User: A phenylalanine on a helix stands out in the site this nanobody covers on its target, a carrier domain-containing protein from Xenorhabdus.

The target sequence is: MENNIQAKILTIWEEVIGSSNVEPSALFLEQGANSLHLIKLASLVSKAFNIHVSSVDVFTAGNVQKLVEQLTNKHTQ

The starting nanobody is: QVQLQESGGGLVQAGGSLRLSCAASRSIEGIASLNWYRQPPGMQRELVATIWSDGGTHYADSVKGRFTISRDRARNTVYLQMNSLKPEDTGVYYCNAIELDPRRDGLYFYWGQGTQVTVSS

The predicted pose of the binder on its target:
């Protein structure tokens, strides 16, 4: 379940940042992310899962793994 | 808007130490993270260290145990203490501040002009 969500968000992120084989635990900032990258990720994730995810949420999560955890926890509540 | 001014760069021999400073033009209270990046010659800019608003830190693997990020909230200044310097630490070091505005989904990156660090063997 989380693997499918994580894989989908990883694919989105790899397209946004222009890299491949990104580790889910690697920090967005360590991968060279700027504000436009994080805004784009938030927008695309929101659209892909029909939910509201802000760029602040993305930044606060820090990496794909944490973002998936946050989204999974919010939606189980 | 935040203006950032780095200082403390220079030429140092391998094994030596330097302390970089970054002065902010206004209060750093509420800044989500303060960061140091570096750009080695002919390479892309890379993250070196982060200090979050809660005081937590993160370091690139290449500098762990040798570099320490810290801040002085009263002086609106962030520091990078660099010990056991190696020639591969050579580059332009940039201070970066990331400010959030959750009400407007605002995410703002501010950059300094950079300070040169050269480590000779």
């Amino acid at each position: 379940m989380e693997n499918n969500i994580q894989a989908k968000i990883l694919t989105i992120w790899e397209e946004v940042i222009g890299s491949s084989n990104v580790e889910p635990s690697a920090l967005f900032l360590e991968q060279g992310a700027n504000s436009l990258h994080l805004i784009k990720l938030a927008s695309l994730v929101s659209k892909a899962f029909n939910i509201h995810v802000s760029s602040v949420d993305v930044f606060t999560a820090g990496n794909v793994q944490k973002l998936v955890e946050q989204l999974t926890n919010k939606h189980t509540q | 808007q935040v203006q950032l001014q780095e200082s403390g760069g220079g030429l140092v021999q391998a094994g030596g130490s330097l302390r970089l400073s970054c002065a902010a033009s206004r209060s750093i209270e509420g800044i989500a993270s303060l960061n140091w990046y570096r750009q080695p010659p002919g390479m892309q800019r890379e993250l070196v260290a982060t200090i979050w608003s809660d005081g937590g830190t993160h370091y690139a693997d290449s500098v762990k145990g040798r570099f320490t990020i810290s801040r002085d909230r009263a002086r609106n200044t962030v520091y990078l203490q660099m010990n056991s310097l190696k020639p591969e630490d050579t580059g332009v070091y940039y201070c970066n501040a990331i400010e959030l505005d959750p009400r407007r989904d605002g995410l703002y990156f501010y950059w300094g002009q950079g300070t040169q660090v050269t480590v000779s063997s």

How do they meet?

Advisor: Every structure and binding outcome here is computed, not measured. The target's Phe59 is surrounded by the binder's Ala32 in CDR1, Trp52 in CDR2, and Ile98, Leu100 and Leu107 in CDR3. Binder His58 and Asp105 add hydrogen bonds.

User: What's the effect of His58Lys with Gly106Ile on binding?

Advisor: Negative, and strongly so in the prediction. In CDR2, His58 rests against target Leu27 and hydrogen-bonds to Glu30, while Gly106 in CDR3 only grazes target Val56. The variant has no reliably modelled pose. Lysine might lack the ring's fit despite a charge that suits glutamate, but this step cannot separate the mutations.

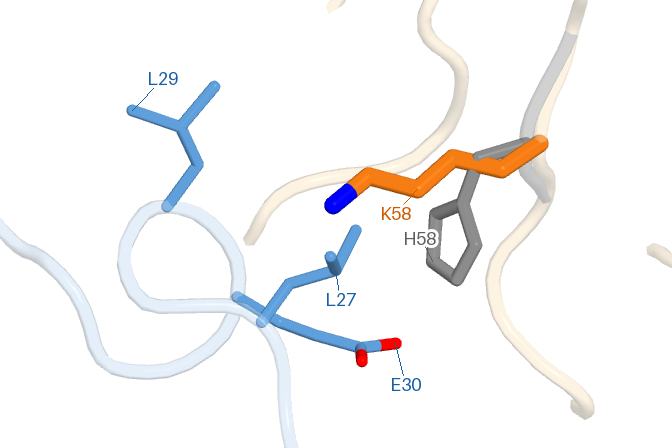
His58Lys overlaid on the earlier pose near target Leu27, Leu29 and Glu30, with the old side chain gray, the new one orange and target residues blue. Only one of the repeated predictions is pictured each time, with dashes for its possible hydrogen bonds; the description keeps to bonds found in a majority of the models.

User: True or false: Leu100Lys would impair recognition of the target.

Advisor: True, predicted recognition is impaired. Leu100 in CDR3 lies against target Val56 and Phe59. With lysine the pose is uncertain, plausibly because a charged tip suits that greasy patch poorly. The starting design stays.

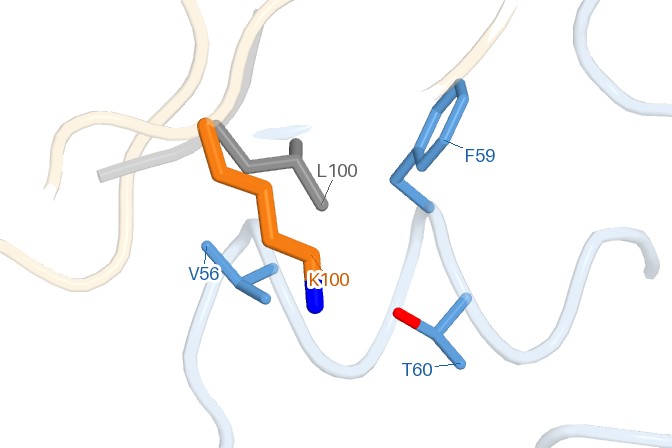
Leu100Lys overlaid on the earlier pose, with target Val56, Phe59 and Thr60.

User: What's expected of Ile98Val with Gly106Val, relative to the best design so far?

Advisor: Binding is likely improved, and both mutations carry forward. The shorter Val98 keeps target Phe59 but loses Leu29, and Val106, like glycine, only brushes target Val56. Binder Leu107 gains target Ser55 and Val56, while binder Phe109 loses Asn34. Replacing a flexible glycine may steady CDR3, though neither mutation can be credited alone.

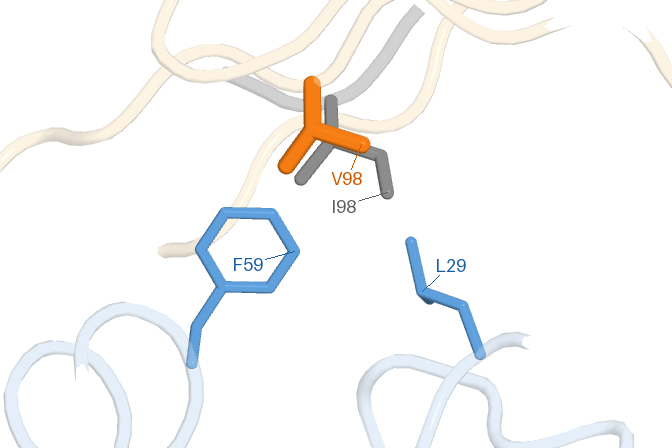
Ile98Val beside target Leu29 and Phe59.

User: What happens to binding with Glu29Asp and Val98Ile?

Advisor: It is predicted to go up, making this the best design so far. Restored Ile98 reaches target Leu29 as well as Phe59, and binder Phe109 regains target Asn34. Binder position 29, in CDR1, has no lasting contact with either side chain. The fuller packing may explain the gain, but an indirect effect of Asp29 remains possible.

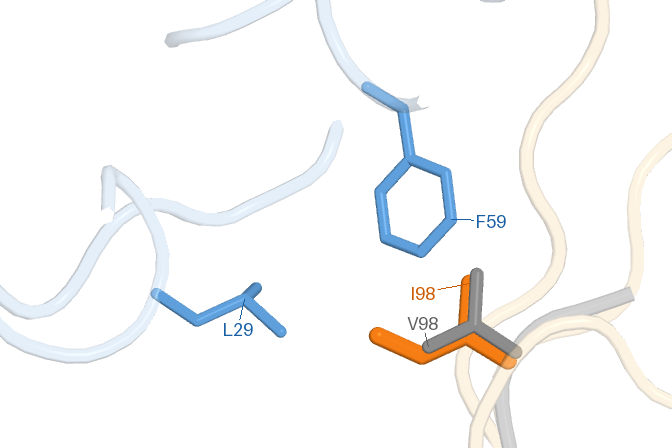
Val98Ile beside target Leu29 and Phe59.

User: Does the variant with Asp101Leu and Leu107Tyr lose affinity?

Advisor: Yes, much of the predicted affinity is lost, and neither mutation is kept. In CDR3, Asp101 only skims target Val56, but Leu107 nestles among target Ser35, Leu38, Ser55, Val56 and Phe59. The variant cannot be placed with confidence. Tyrosine may be too bulky for that space, though its effect is not isolated.

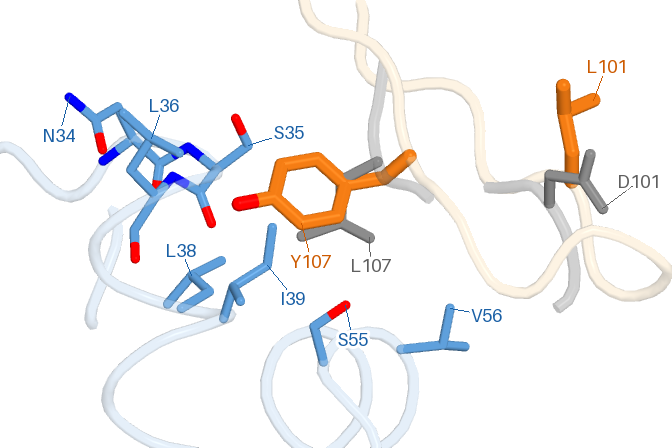
Leu107Tyr and Asp101Leu overlaid on the earlier pose, with target residues including Ser35, Leu38, Ser55 and Val56.

User: Would Leu100Tyr help or hurt the interaction?

Advisor: Hurt, and badly, according to the prediction. Binder Leu100 leans on target Phe59, and with tyrosine no dependable pose emerges. Since lysine also fares worse, the position seems to favor a moderately sized, fully nonpolar side chain. Leucine stays.

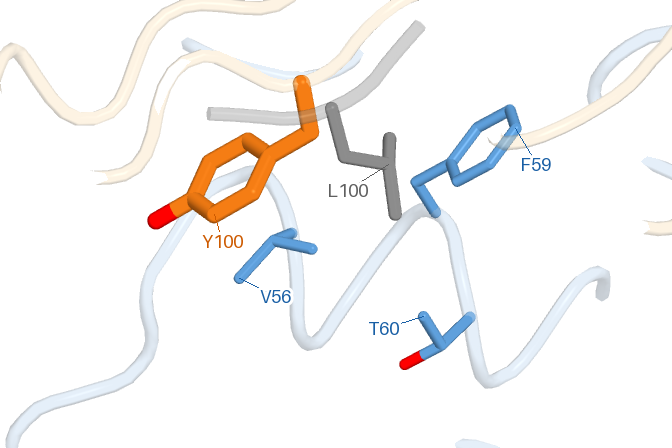
Leu100Tyr near target Val56, Phe59 and Thr60.

User: How does Ala32Met affect binding?

Advisor: Negatively, with a large predicted drop, so alanine remains. The methyl group of binder Ala32 sits against target Phe59. The methionine variant's contacts are uncertain, but its long side chain probably crowds the ring.

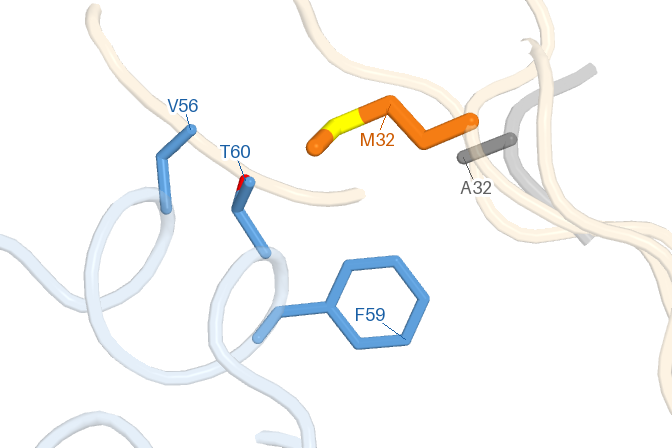
Ala32Met near target Val56, Phe59 and Thr60.

User: True or false: Ser33Tyr with Asp105Ser would impair recognition.

Advisor: True, modelled recognition is severely impaired, and both are dropped. Ser33 in CDR1 lightly touches target Leu29 and Phe59. Asp105 in CDR3 lies against target Ser54 and Ser55, hydrogen-bonding to the Ser55 side chain and the backbone of Ser55 and Val56. No trustworthy pose remains. Serine may be too short for that network, tyrosine too large for its slot, or both.

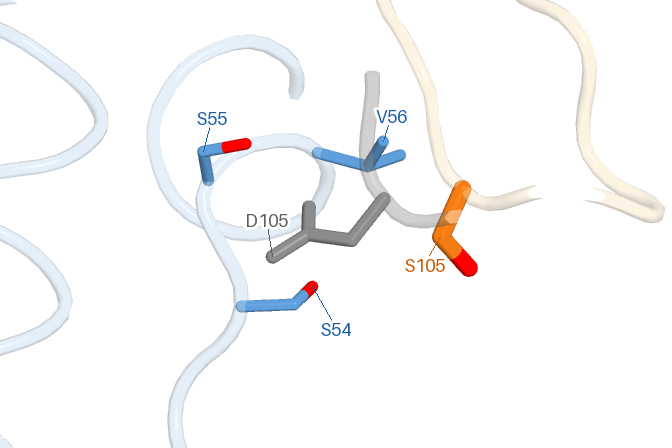
Asp105Ser overlaid on the earlier pose, with target Ser54, Ser55 and Val56.

User: Report the expected outcome of Leu107Ile against the best design so far.

Advisor: Binding is likely improved, and Ile107 is adopted. It keeps target Leu38 and Ser55 while giving up Ser35, Val56 and Phe59, and binder Leu100 regains target Val56. Branching nearer the backbone may let CDR3 settle better, although the contacts alone don't explain the gain.

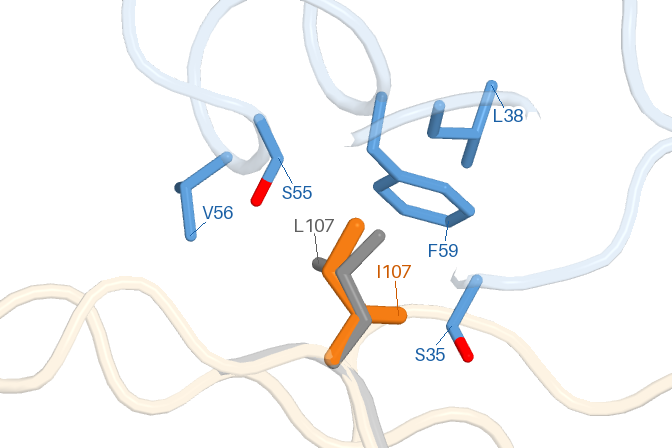
Leu107Ile among target Ser35, Leu38, Ser55, Val56 and Phe59.

User: What happens to binding in the Asp105Asn variant?

Advisor: It is predicted to fall sharply, so aspartate stays. Binder Asn105 still meets target Ser54 and hydrogen-bonds to Ser55, even adding a bond from its own backbone. However, it loses the packing against Ser55 and the bond to the Val56 backbone. A carboxylate accepts hydrogen bonds on both oxygens, so it probably suits these backbone NH groups better than a neutral amide does.

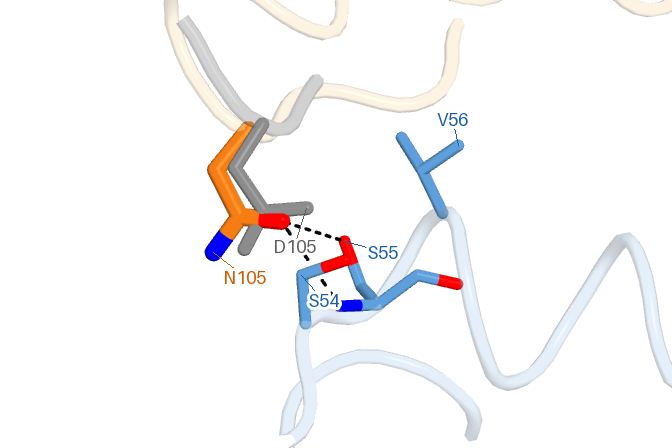
Asp105Asn beside target Ser54, Ser55 and Val56.

User: Does the variant with Ser33Gly and Val106Ser lose affinity?

Advisor: Yes, computed affinity drops steeply, and the pair is discarded. Gly33 loses serine's faint contact with target Leu29 and Phe59, while Ser106 merely skims target Ser55 and Val56. Binder Asp105 gains a backbone hydrogen bond to Ser55, but binder Pro102 comes away from Val56. Either smaller residue might loosen its loop.

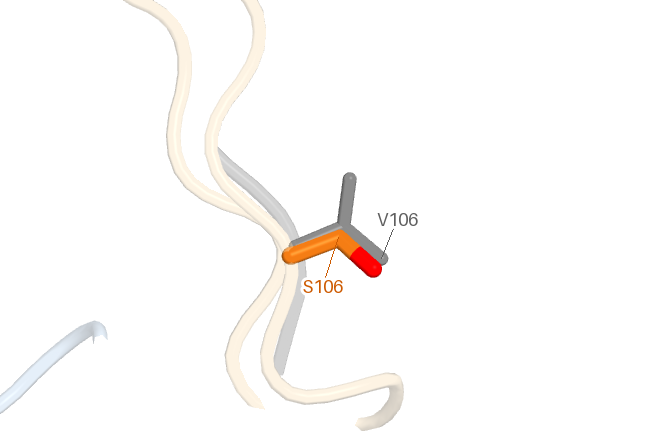
Val106Ser, with no target residue near enough to draw.

User: Would Ser33Tyr with Ile98Val help or hurt?

Advisor: Hurt, by a wide predicted margin, so neither is kept. Binder Ile98 presses on target Leu29 and Phe59, with binder Ser33 at their edge, and the variant has no clear pose. Val98 appears in an earlier improvement, whereas both steps containing Tyr33 fare very poorly, so crowding by tyrosine is the likelier cause.

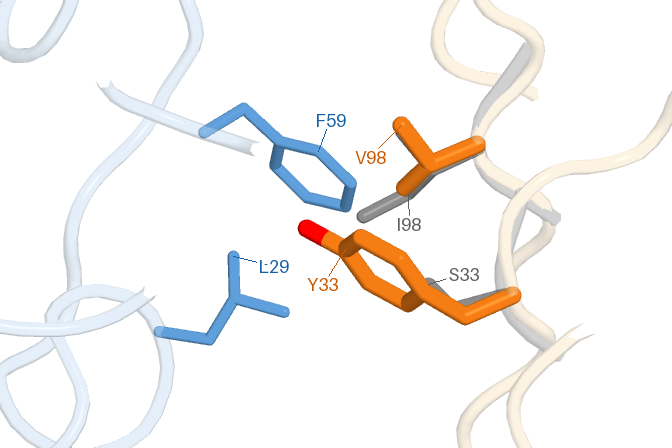
Ser33Tyr and Ile98Val overlaid on the earlier pose, with target Leu29 and Phe59.

User: What's the effect of Tyr59Lys with Asp101Ile?

Advisor: Neutral, as modelled, so the best design so far stands. The binder's Tyr59, in CDR2, grazes target Glu30, and lysine makes no stable contact. Ile101 brushes target Val56 just as aspartate does. Both positions look peripheral, which suggests that Leu107Tyr, more than Asp101Leu, drives that earlier pair's loss.

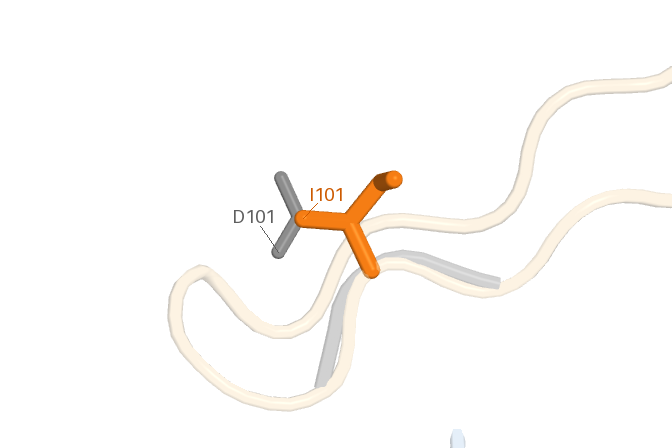
Asp101Ile, with no target residue within drawing range.

User: True or false: Trp52Leu with Asp105Leu would impair recognition.

Advisor: True, recognition is expected to suffer greatly, and both are set aside. Binder Trp52 now rests on target Leu27, and binder Asp105 bonds to target Ser55 and Val56. The variant's placement is unresolved. A leucine side chain cannot form those bonds, which may be enough to explain the loss, though removing the tryptophan could contribute.

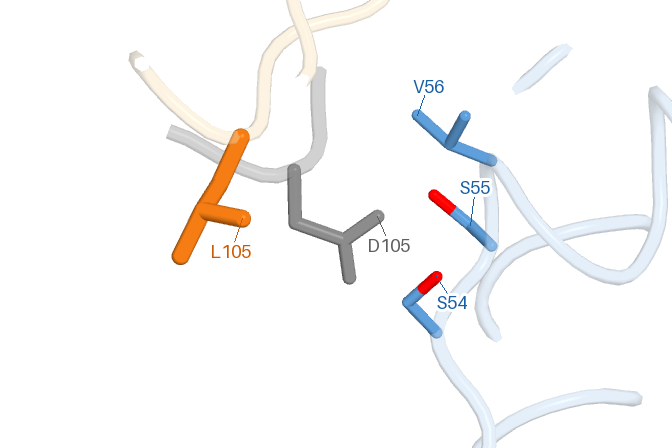
Asp105Leu overlaid on the earlier pose, with target Ser54, Ser55 and Val56.

User: What's the expected outcome of Val106Ile relative to the best design so far?

Advisor: Binding is likely comparable, and valine stays. Either side chain makes only glancing contact with target Val56, so the extra carbon seems to add little. This tolerance points toward His58Lys as the trouble in the first step, although the surrounding sequence differs.

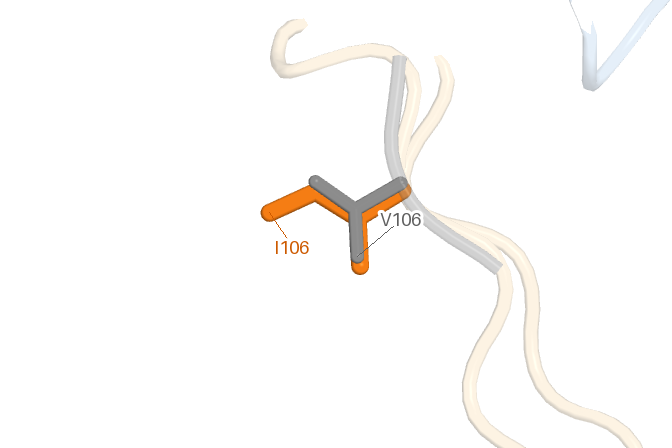
Val106Ile, with no target residue close enough to show.

User: What happens to binding with Ser33Gly and Ile98Tyr?

Advisor: It goes far down in the prediction, and neither carries forward. Binder Ile98 fits against target Leu29 and Phe59, which binder Ser33 just reaches, and the variant yields no convincing pose. Tyrosine may overfill that space, but Gly33 also appears in another large loss, so the cause stays open.

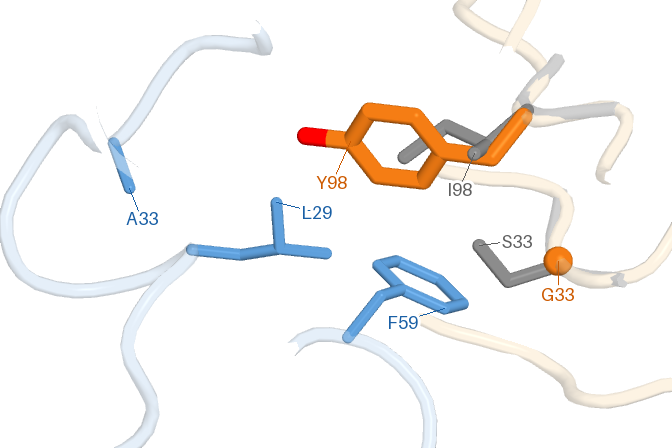
Ile98Tyr and Ser33Gly overlaid on the earlier pose, with target Leu29, Ala33 and Phe59.

User: Which design is best overall?

Advisor: The one carrying Glu29Asp, Gly106Val and Leu107Ile, with Ile98 restored. Its predicted binding is far better than the start's, and its interface is modelled with confidence.

Its sequence is: QVQLQESGGGLVQAGGSLRLSCAASRSIDGIASLNWYRQPPGMQRELVATIWSDGGTHYADSVKGRFTISRDRARNTVYLQMNSLKPEDTGVYYCNAIELDPRRDVIYFYWGQGTQVTVSS

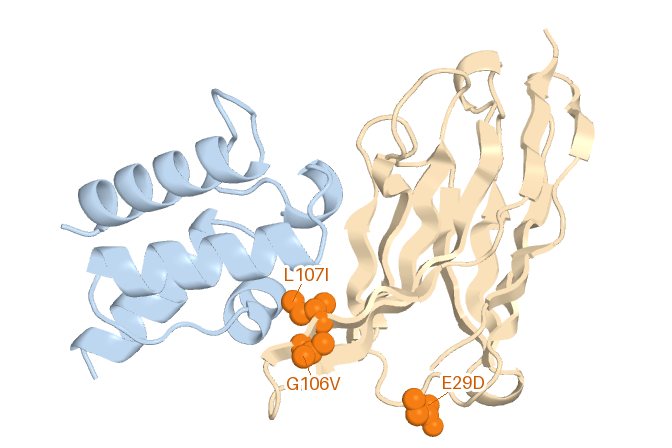
The final complex, with the target pale blue, the binder pale orange and side chains that differ from the start as orange spheres.

User: What does this target want from a binder?

Advisor: The predictions favor compact nonpolar side chains around target Phe59, Leu29 and Val56: alanine at binder position 32, isoleucine at 98 and leucine at 100. They favor Ile107 against target Leu38 and Ser55, valine or isoleucine at 106, and Asp105 bonding to target Ser55 and Val56, where even asparagine falls far short.

Binder His58 supplies a hydrogen bond to target Glu30 and, with Trp52, covers target Leu27. The binder's framework Leu47 and its CDR3 Pro102 and Phe109 complete the packing, though no step varies them.

The predictions argue against bulk at binder position 32, charge or an aromatic ring at 100, and losing the carboxylate at 105. Less firmly, because the mutations come in pairs, they disfavor tyrosine at 33, 98 or 107, glycine at 33, serine at 106, and replacing Trp52 or His58.